User: The target is a Pseudomonas acetyltransferase, with this sequence: MHRLIQDFTQPHTDFLVWANGRNSLEDARANLQTAVDNFNADQNEYKFLIIDNSCDALVGCISLFIRDLRIPHLEIGYWIGTDSMGKGYASEACALVRDLAVEFFNAKRIDLTTARRNTRSINVAERCGFECEAVLSNARVDNAGVVDDTCVYVFKGASR

The starting minibinder is: SSEFFRDFAKDEEGQLTVIGLLQLMIRTARRQLPLSSEQERRLDRMMDRLEALQEQIDRGEIDEEEREEIIDALEEIRDELREIIREN

Predicted complex (target, then binder):
């Protein structure tokens, strides 16, 4: 938890994922090389920055956390800049990272947790095929210091 | 799938991403799985191969045949690593 919050606020990390159209992998490569270079081995996290390659704008970031390879159990966390919300960036990035988790890790379980009041994030999870498994009452505090619930969304990969 | 992997890894940026993800998988496997000595040696070899592929890409001058060979090597490493994970 502390590491995730810290990762969203750390100014020195440049992790890049090209969420808008997989057609622009050339631009994504440079960004992903930076993410590889900044990855800290002790955190079990691969962090991508989300760049709209049509205008080279940084619109957010998305991370893949490796929770337990014995399962495999992974988790996705993301942030989209306020001015970039509502344009499909999160859904495209989430779908790509979900697919990476399945293809590289054979993920059986991918978590996406969000505040109950965060309807945008809930919509992203549902559009990407995640289903709400639990609501944890009074499990978080928002940016304004108000207590909220945590929704646990889960994507279950193909049985193997 | 093989189609998804090869399409993702078809160019330099995709190949560098795959290298990074595979390195993450290896480091995490060492921390989370009860690996045998034989499995540890397999991971050591995979890491050496990934570093060599990284150096090859960084030097540049990669022709189409070399690009295809890199994709093949990365897919082979991904498959072997997934097998080690499944074994545990």
């Amino acid at each position: 938890m502390h590491r995730l919050i810290q990762d969203f606020t750390q100014p020195h990390t440049d992790f890049l994922v090209w969420a808008n159209g997989r057609n622009s992998l050339e631009d994504a490569r440079a960004n992903l090389q930076t993410a590889v270079d900044n990855f800290n081995a002790d955190q079990n996290e691969y962090k991508f920055l989300i760049i709209d390659n049509s205008c080279d704008a940084l619109v957010g970031c998305i991370s893949l956390f490796i929770r337990d390879l014995r399962i495999p159990h992974l988790e996705i966390g993301y942030w989209i800049g306020t001015d970039s919300m509502g344009k499909g960036y999160a859904s495209e990035a989430c779908a790509l990272v979900r697919d990476l988790a399945v293809e590289f890790f054979n993920a059986k379980r991918i978590d996406l947790t969000t505040a109950r009041r965060n309807t945008r994030s809930i919509n992203v999870a549902e559009r990407c095929g995640f289903e709400c498994e639990a609501v944890l009452s009074n499990a978080r505090v928002d940016n304004a210091g108000v207590v909220d619930d945590t929704c646990v969304y889960v994507f279950k990969g193909a049985s193997r | 799938s093989s189609e998804f992997f090869r399409d993702f890894a078809k160019d330099e940026e995709g190949q560098l991403t795959v290298i990074g993800l595979l390195q993450l998988m290896i480091r995490t496997a060492r921390r989370q799985l009860p690996l045998s000595s034989e499995q540890e040696r397999r991971l050591d070899r995979m890491m050496d191969r990934l570093e060599a592929l990284q150096e090859q890409i960084d030097r540049g001058e990669i022709d189409e045949e070399e690009r295809e060979e890199i994709i093949d090597a990365l897919e082979e490493i991904r498959d072997e690593l997934r097998e080690i994970i499944r074994e545990n």

Model: All structures and effects described here come from computation, not from experiment.

User: What does G14Y do, in the binder's second helix?

Model: Predicted affinity decreases sharply. Gly14 has no steady contact with the target, while the tyrosine reaches target Ile5. That gain does not explain the loss, though the spot may have little room for a ring. The starting design remains the incumbent.

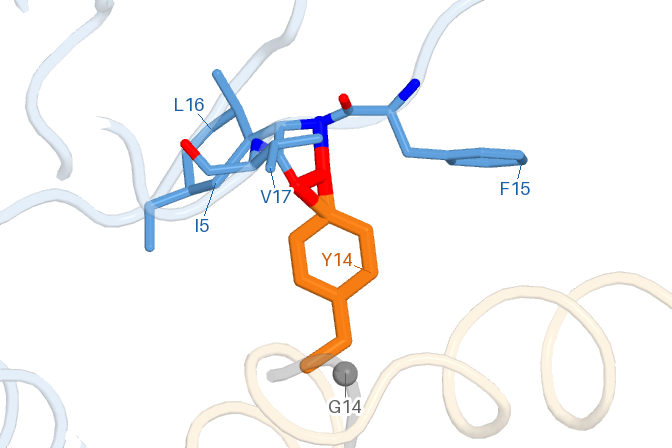
G14Y near target Ile5, Phe15, Leu16 and Val17, with the old binder overlaid on the new pose, the old side chain gray, the new one orange and target residues blue. Dashes in these pictures mark polar contacts in a single prediction; the text goes by what most predictions agree on, which may be fewer bonds.

User: And E12Q, in the same helix?

Model: Predicted affinity is essentially unchanged. Binder Glu12 forms a salt bridge with target Arg29, which the neutral glutamine gives up, so that pairing seems to contribute little. The incumbent stays.

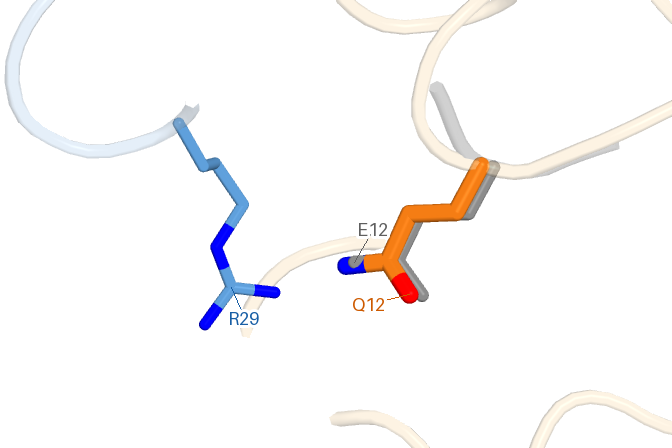
E12Q and target Arg29, with the old binder overlaid on the new pose.

User: What about V18M, L21Y, L24M and R82K together?

Model: They are predicted to diminish binding greatly. In the incumbent, Val18, Leu21 and Leu24 cover a largely aromatic target patch that includes Phe39, Tyr46 and Phe104, while Arg82 hydrogen-bonds to the backbone of target Glu103. The variant cannot be placed reliably, so its contacts are unknown and no single mutation can be blamed.

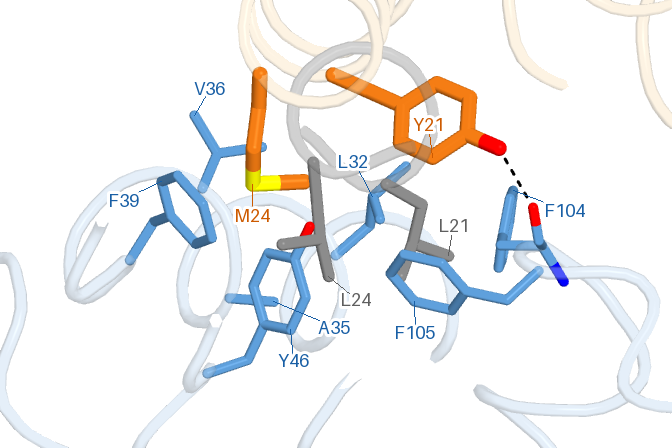
L24M and L21Y, with target residues including Phe39, Tyr46, Phe104 and Phe105.

User: How does the combination F5W, L16F, Q32M and I85V fare?

Model: Predicted affinity decreases steeply. Trp5 keeps the contact with target Phe104 and Phe16 adds target Leu25, but Met32 trades a hydrogen bond to the target's Leu69 backbone for contact with Asn44 and Ile66, and Val85 hardly reaches Leu69. The binder shifts, and its Phe4 and Phe8 leave target Leu100. Losing that nonpolar cover may be the cost, and the set is dropped.

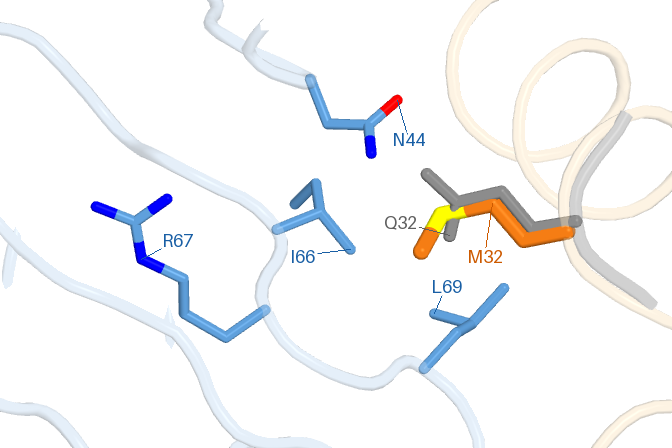
Q32M among target Asn44, Ile66, Arg67 and Leu69, with the old binder overlaid on the new pose.

User: What happens with L24F, midway along the second helix?

Model: This mutation is predicted to boost binding. Leu24 lies against target Phe39, Asn44, Tyr46 and Ile66. The phenylalanine leaves Phe39, keeps the others and adds Glu45 and Phe105, plausibly because a broad ring fills this aromatic-lined site better. The variant becomes the incumbent.

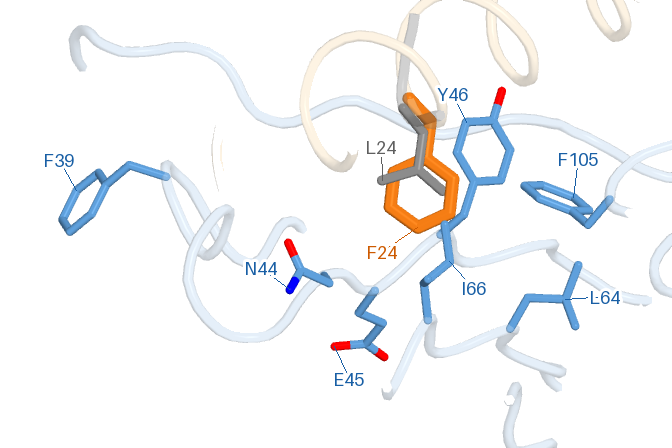
L24F with target residues including Asn44, Glu45, Tyr46, Ile66 and Phe105.

User: What does E13D do on that background?

Model: Predicted affinity holds about level. Binder Glu13 only grazes target Leu25, and the shorter aspartate has no steady partner, so little is at stake. The incumbent keeps Glu13.

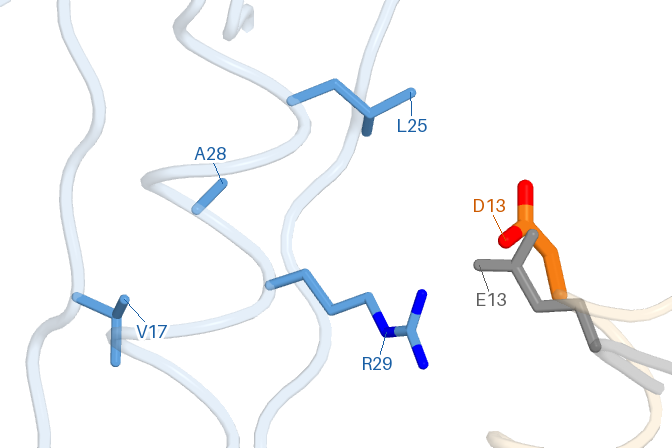
E13D near target Val17, Leu25, Ala28 and Arg29.

User: And F4D, in the first helix?

Model: Predicted affinity decreases. Binder Phe4 rests on target Leu96, Asp99, Leu100 and Glu103. Aspartate gives up that packing and brings a negative charge near Glu103, both of which probably hurt. Phe4 stays.

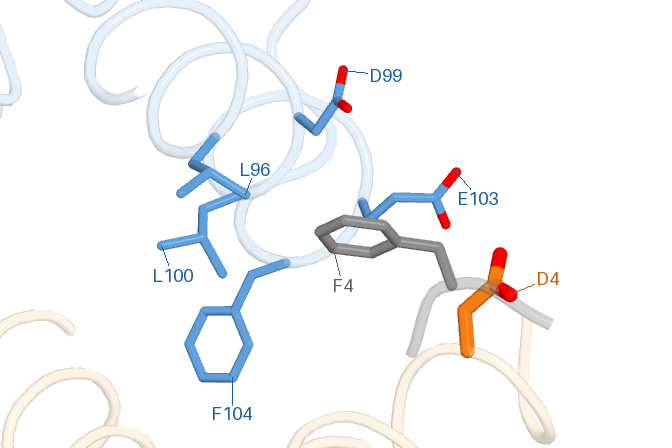
F4D with target Leu96, Asp99, Leu100, Glu103 and Phe104.

User: Does R27N change anything?

Model: There is no appreciable change in predicted binding. Neither arginine nor asparagine at this second-helix position holds a steady target contact in this pose, and the incumbent stands.

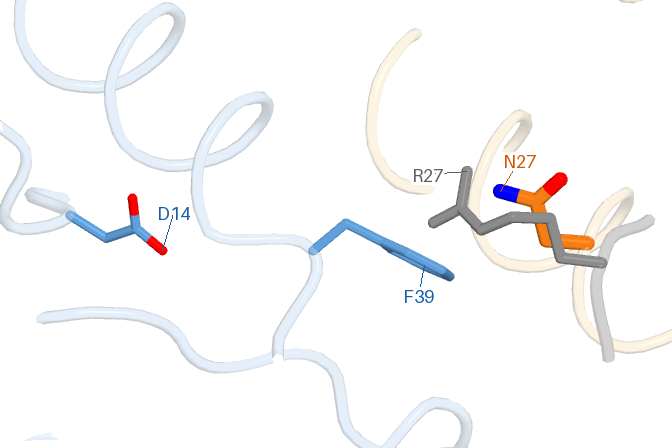
R27N near target Asp14 and Phe39.

User: What about F4G, F5L, E13A and R27V at once?

Model: The set is predicted to diminish binding. Gly4 merely brushes target Glu103, and Ala13 makes only glancing contacts. Leu5 still meets target Phe104, and Val27 gains target Phe39. Removing the Phe4 ring is a likely cause, given F4D, but this variant does not isolate it. None of these is kept.

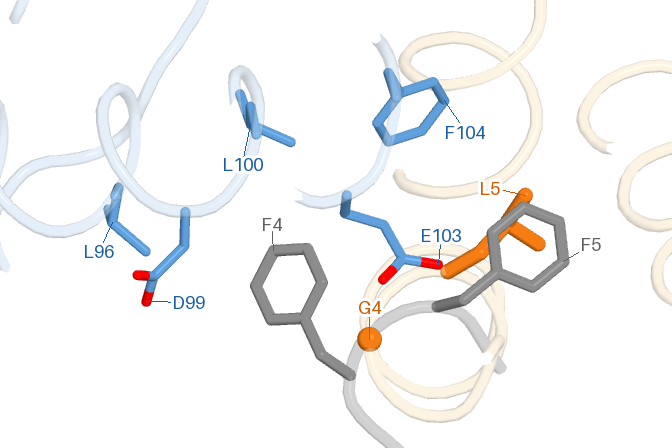
F4G and F5L with target Leu96, Asp99, Leu100, Glu103 and Phe104.

User: How about E13Q, M25Y, L33F and R82Q?

Model: Predicted affinity increases. Where binder Met25 touches target Phe105, tyrosine spans Leu69, Phe104 and Phe105. Phe33, in a binder loop, keeps the leucine's contacts with target Leu69 and Arg70. Gln82 hydrogen-bonds to the backbone of target Phe104 instead of Glu103, and Gln13 stays peripheral. Wider aromatic coverage may help, but the pose also shifts and the credit cannot be divided. All four mutations enter the incumbent.

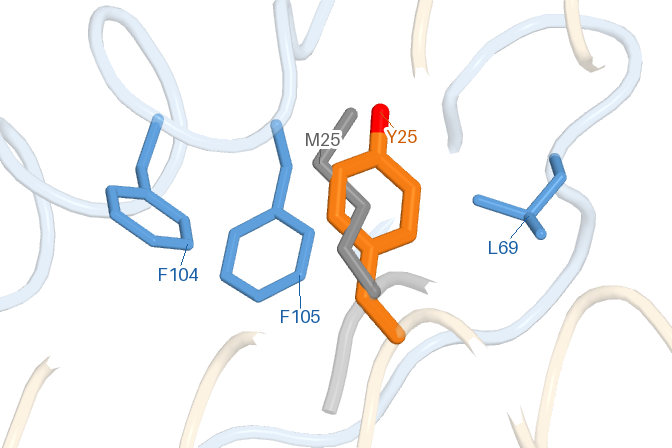
M25Y with target Leu69, Phe104 and Phe105.

User: What does T28F do?

Model: A large decrease in affinity is predicted. Binder Thr28, in the second helix, nestles against target Ile66 and Leu69. The variant has no dependable pose, so crowding by the ring is only an inference. Thr28 is retained.

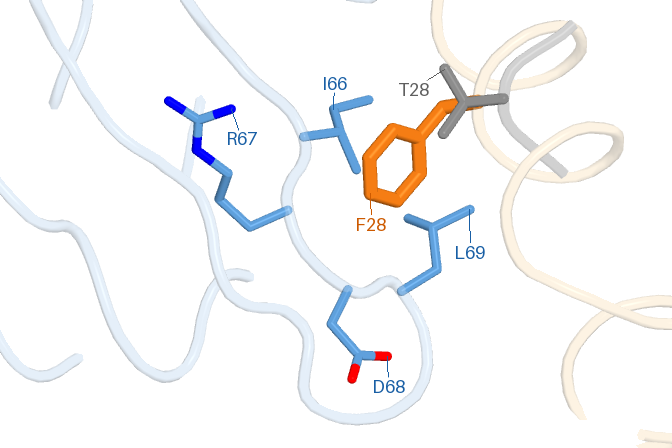
T28F near target Ile66, Arg67, Asp68 and Leu69, with the variant overlaid on the earlier pose.

User: And L21F?

Model: It is predicted to diminish binding. Binder Leu21 sits among target Tyr46, Phe48, Phe104 and Phe105. Phenylalanine adds Leu64 and Leu100, but binder Arg27 and Gln32 lose hydrogen bonds to the target backbone. The ring may fit only by disturbing the rest of the helix, and leucine stays.

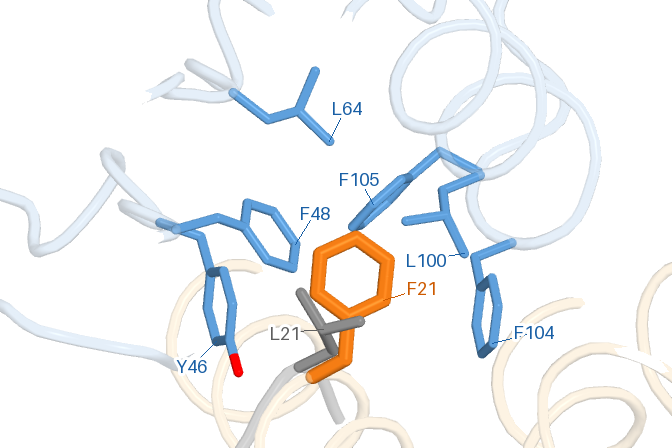
L21F among target Tyr46, Phe48, Leu64, Leu100, Phe104 and Phe105.

User: What about L21Y on its own?

Model: Here predicted affinity decreases sharply. Tyrosine gains target Leu100 but loses Phe105, and binder Arg27 again loses its hydrogen bond to target Ala41. Beyond the bulk it shares with phenylalanine, its hydroxyl may be costly to bury in this mostly nonpolar pocket. The incumbent is unchanged.

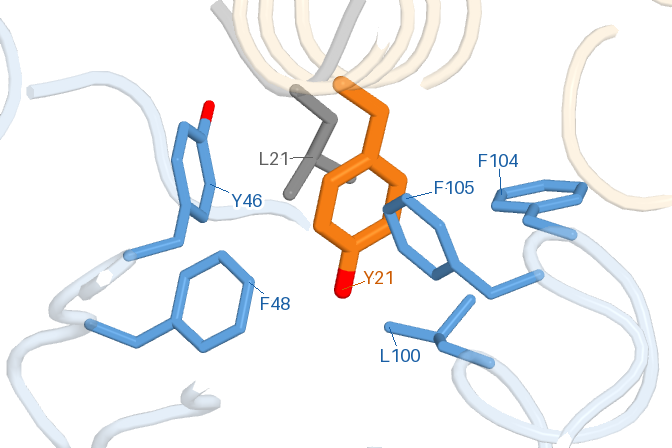
L21Y among target Tyr46, Phe48, Leu100, Phe104 and Phe105.

User: How does A29W fare, late in the second helix?

Model: The mutation is predicted to diminish binding severely. Ala29 just skims target Leu69. Tryptophan presses against it, but the binder shifts and loses hydrogen bonds to the backbone of target Ala41 and Ile66. The indole is probably too large, so Ala29 remains.

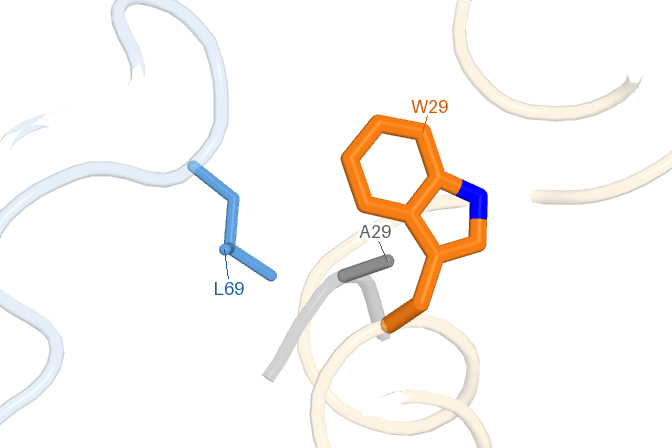
A29W beside target Leu69.

User: What does F4E do?

Model: Predicted affinity decreases heavily. The incumbent's Phe4 covers target Asp99, Leu100 and Glu103, whereas glutamate meets only the like-charged Glu103. As with aspartate, repulsion and lost packing are the likely reasons, and it is not kept.

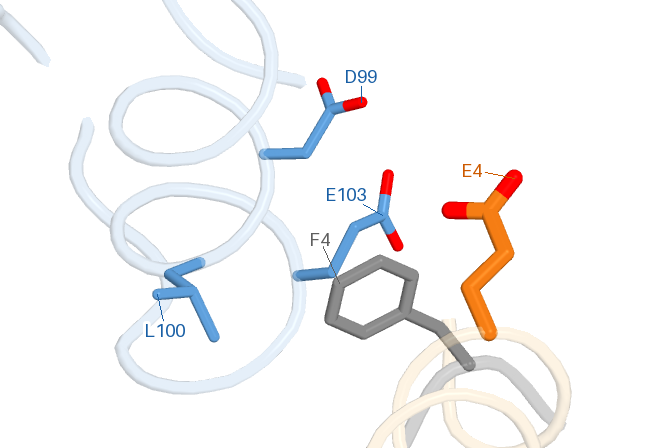
F4E with target Asp99, Leu100 and Glu103.

User: And F4M?

Model: Methionine is predicted to diminish binding, though less than glutamate. It touches the same target residues as phenylalanine, so contacts at this site do not explain the drop, although binder Arg31 loses a hydrogen bond to target Asn44 elsewhere. A flat, rigid ring may simply fit better. Phe4 stays.

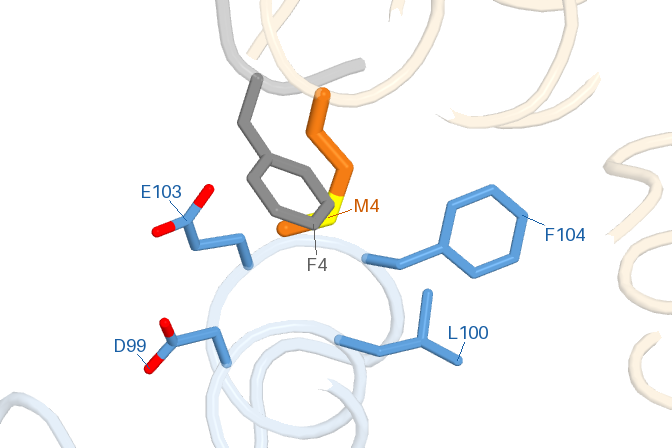
F4M with target Asp99, Leu100, Glu103 and Phe104.

User: What happens with V18A?

Model: Predicted affinity increases. Alanine, like valine, touches target Phe104, and binder Phe8 now reaches that ring too, although binder Arg27 loses its hold on target Ala41. The smaller side chain may make room around Phe104, and alanine also suits a helix better. This variant becomes the incumbent.

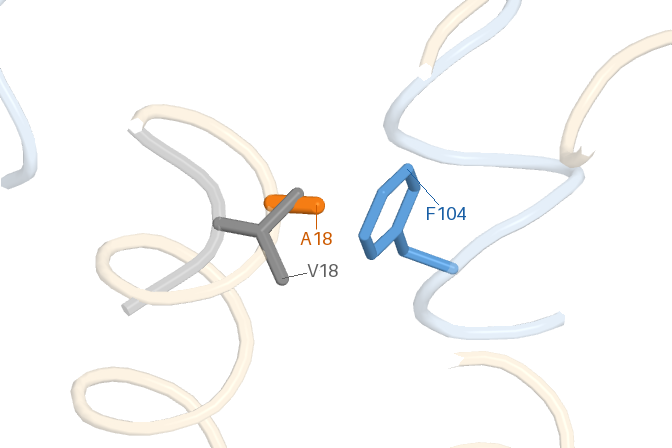
V18A beside target Phe104.

User: Which design is best overall?

Model: The V18A variant, which also carries E13Q, L24F, M25Y, L33F and R82Q. Its modelled interface is confident, and its predicted affinity is far above that of the starting design. Its sequence is: SSEFFRDFAKDEQGQLTAIGLLQFYIRTARRQFPLSSEQERRLDRMMDRLEALQEQIDRGEIDEEEREEIIDALEEIRDELQEIIREN

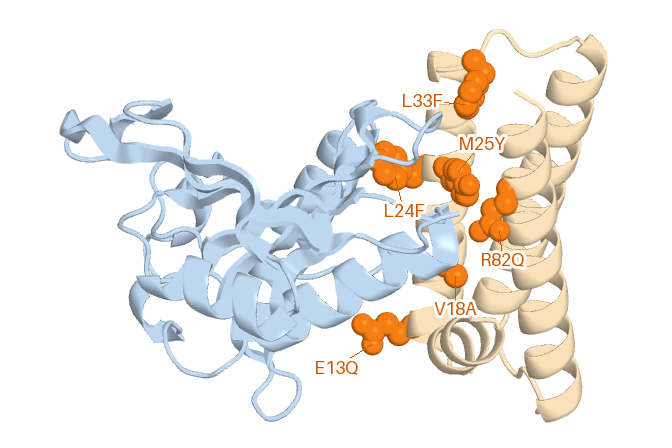
The final complex, with the target pale blue, the binder pale orange and the side chains that differ from the start as orange spheres.

User: What does this target want from a binder?

Model: The predictions favor closely fitted nonpolar side chains over the target's Tyr46, Phe48, Ile66, Leu69, Leu100, Phe104 and Phe105. On the binder, that means phenylalanine at 4 and 24, leucine at 21, and small residues such as Ala18, Thr28 and Ala29. Phe5 and Phe8 help enclose target Phe104. Tyr25, Phe33 and the backbone-binding Gln82 are favored as part of a group, with their separate worth unknown. The charges at binder positions 12 and 27 seem dispensable where tested, and position 13 tolerates a shorter side chain.

The predictions disfavor acids at binder position 4, next to target Glu103, and aromatic rings at 14, 21, 28 and 29. Added bulk appears to help only where there is room for it, since several larger side chains gain contacts while predicted affinity decreases.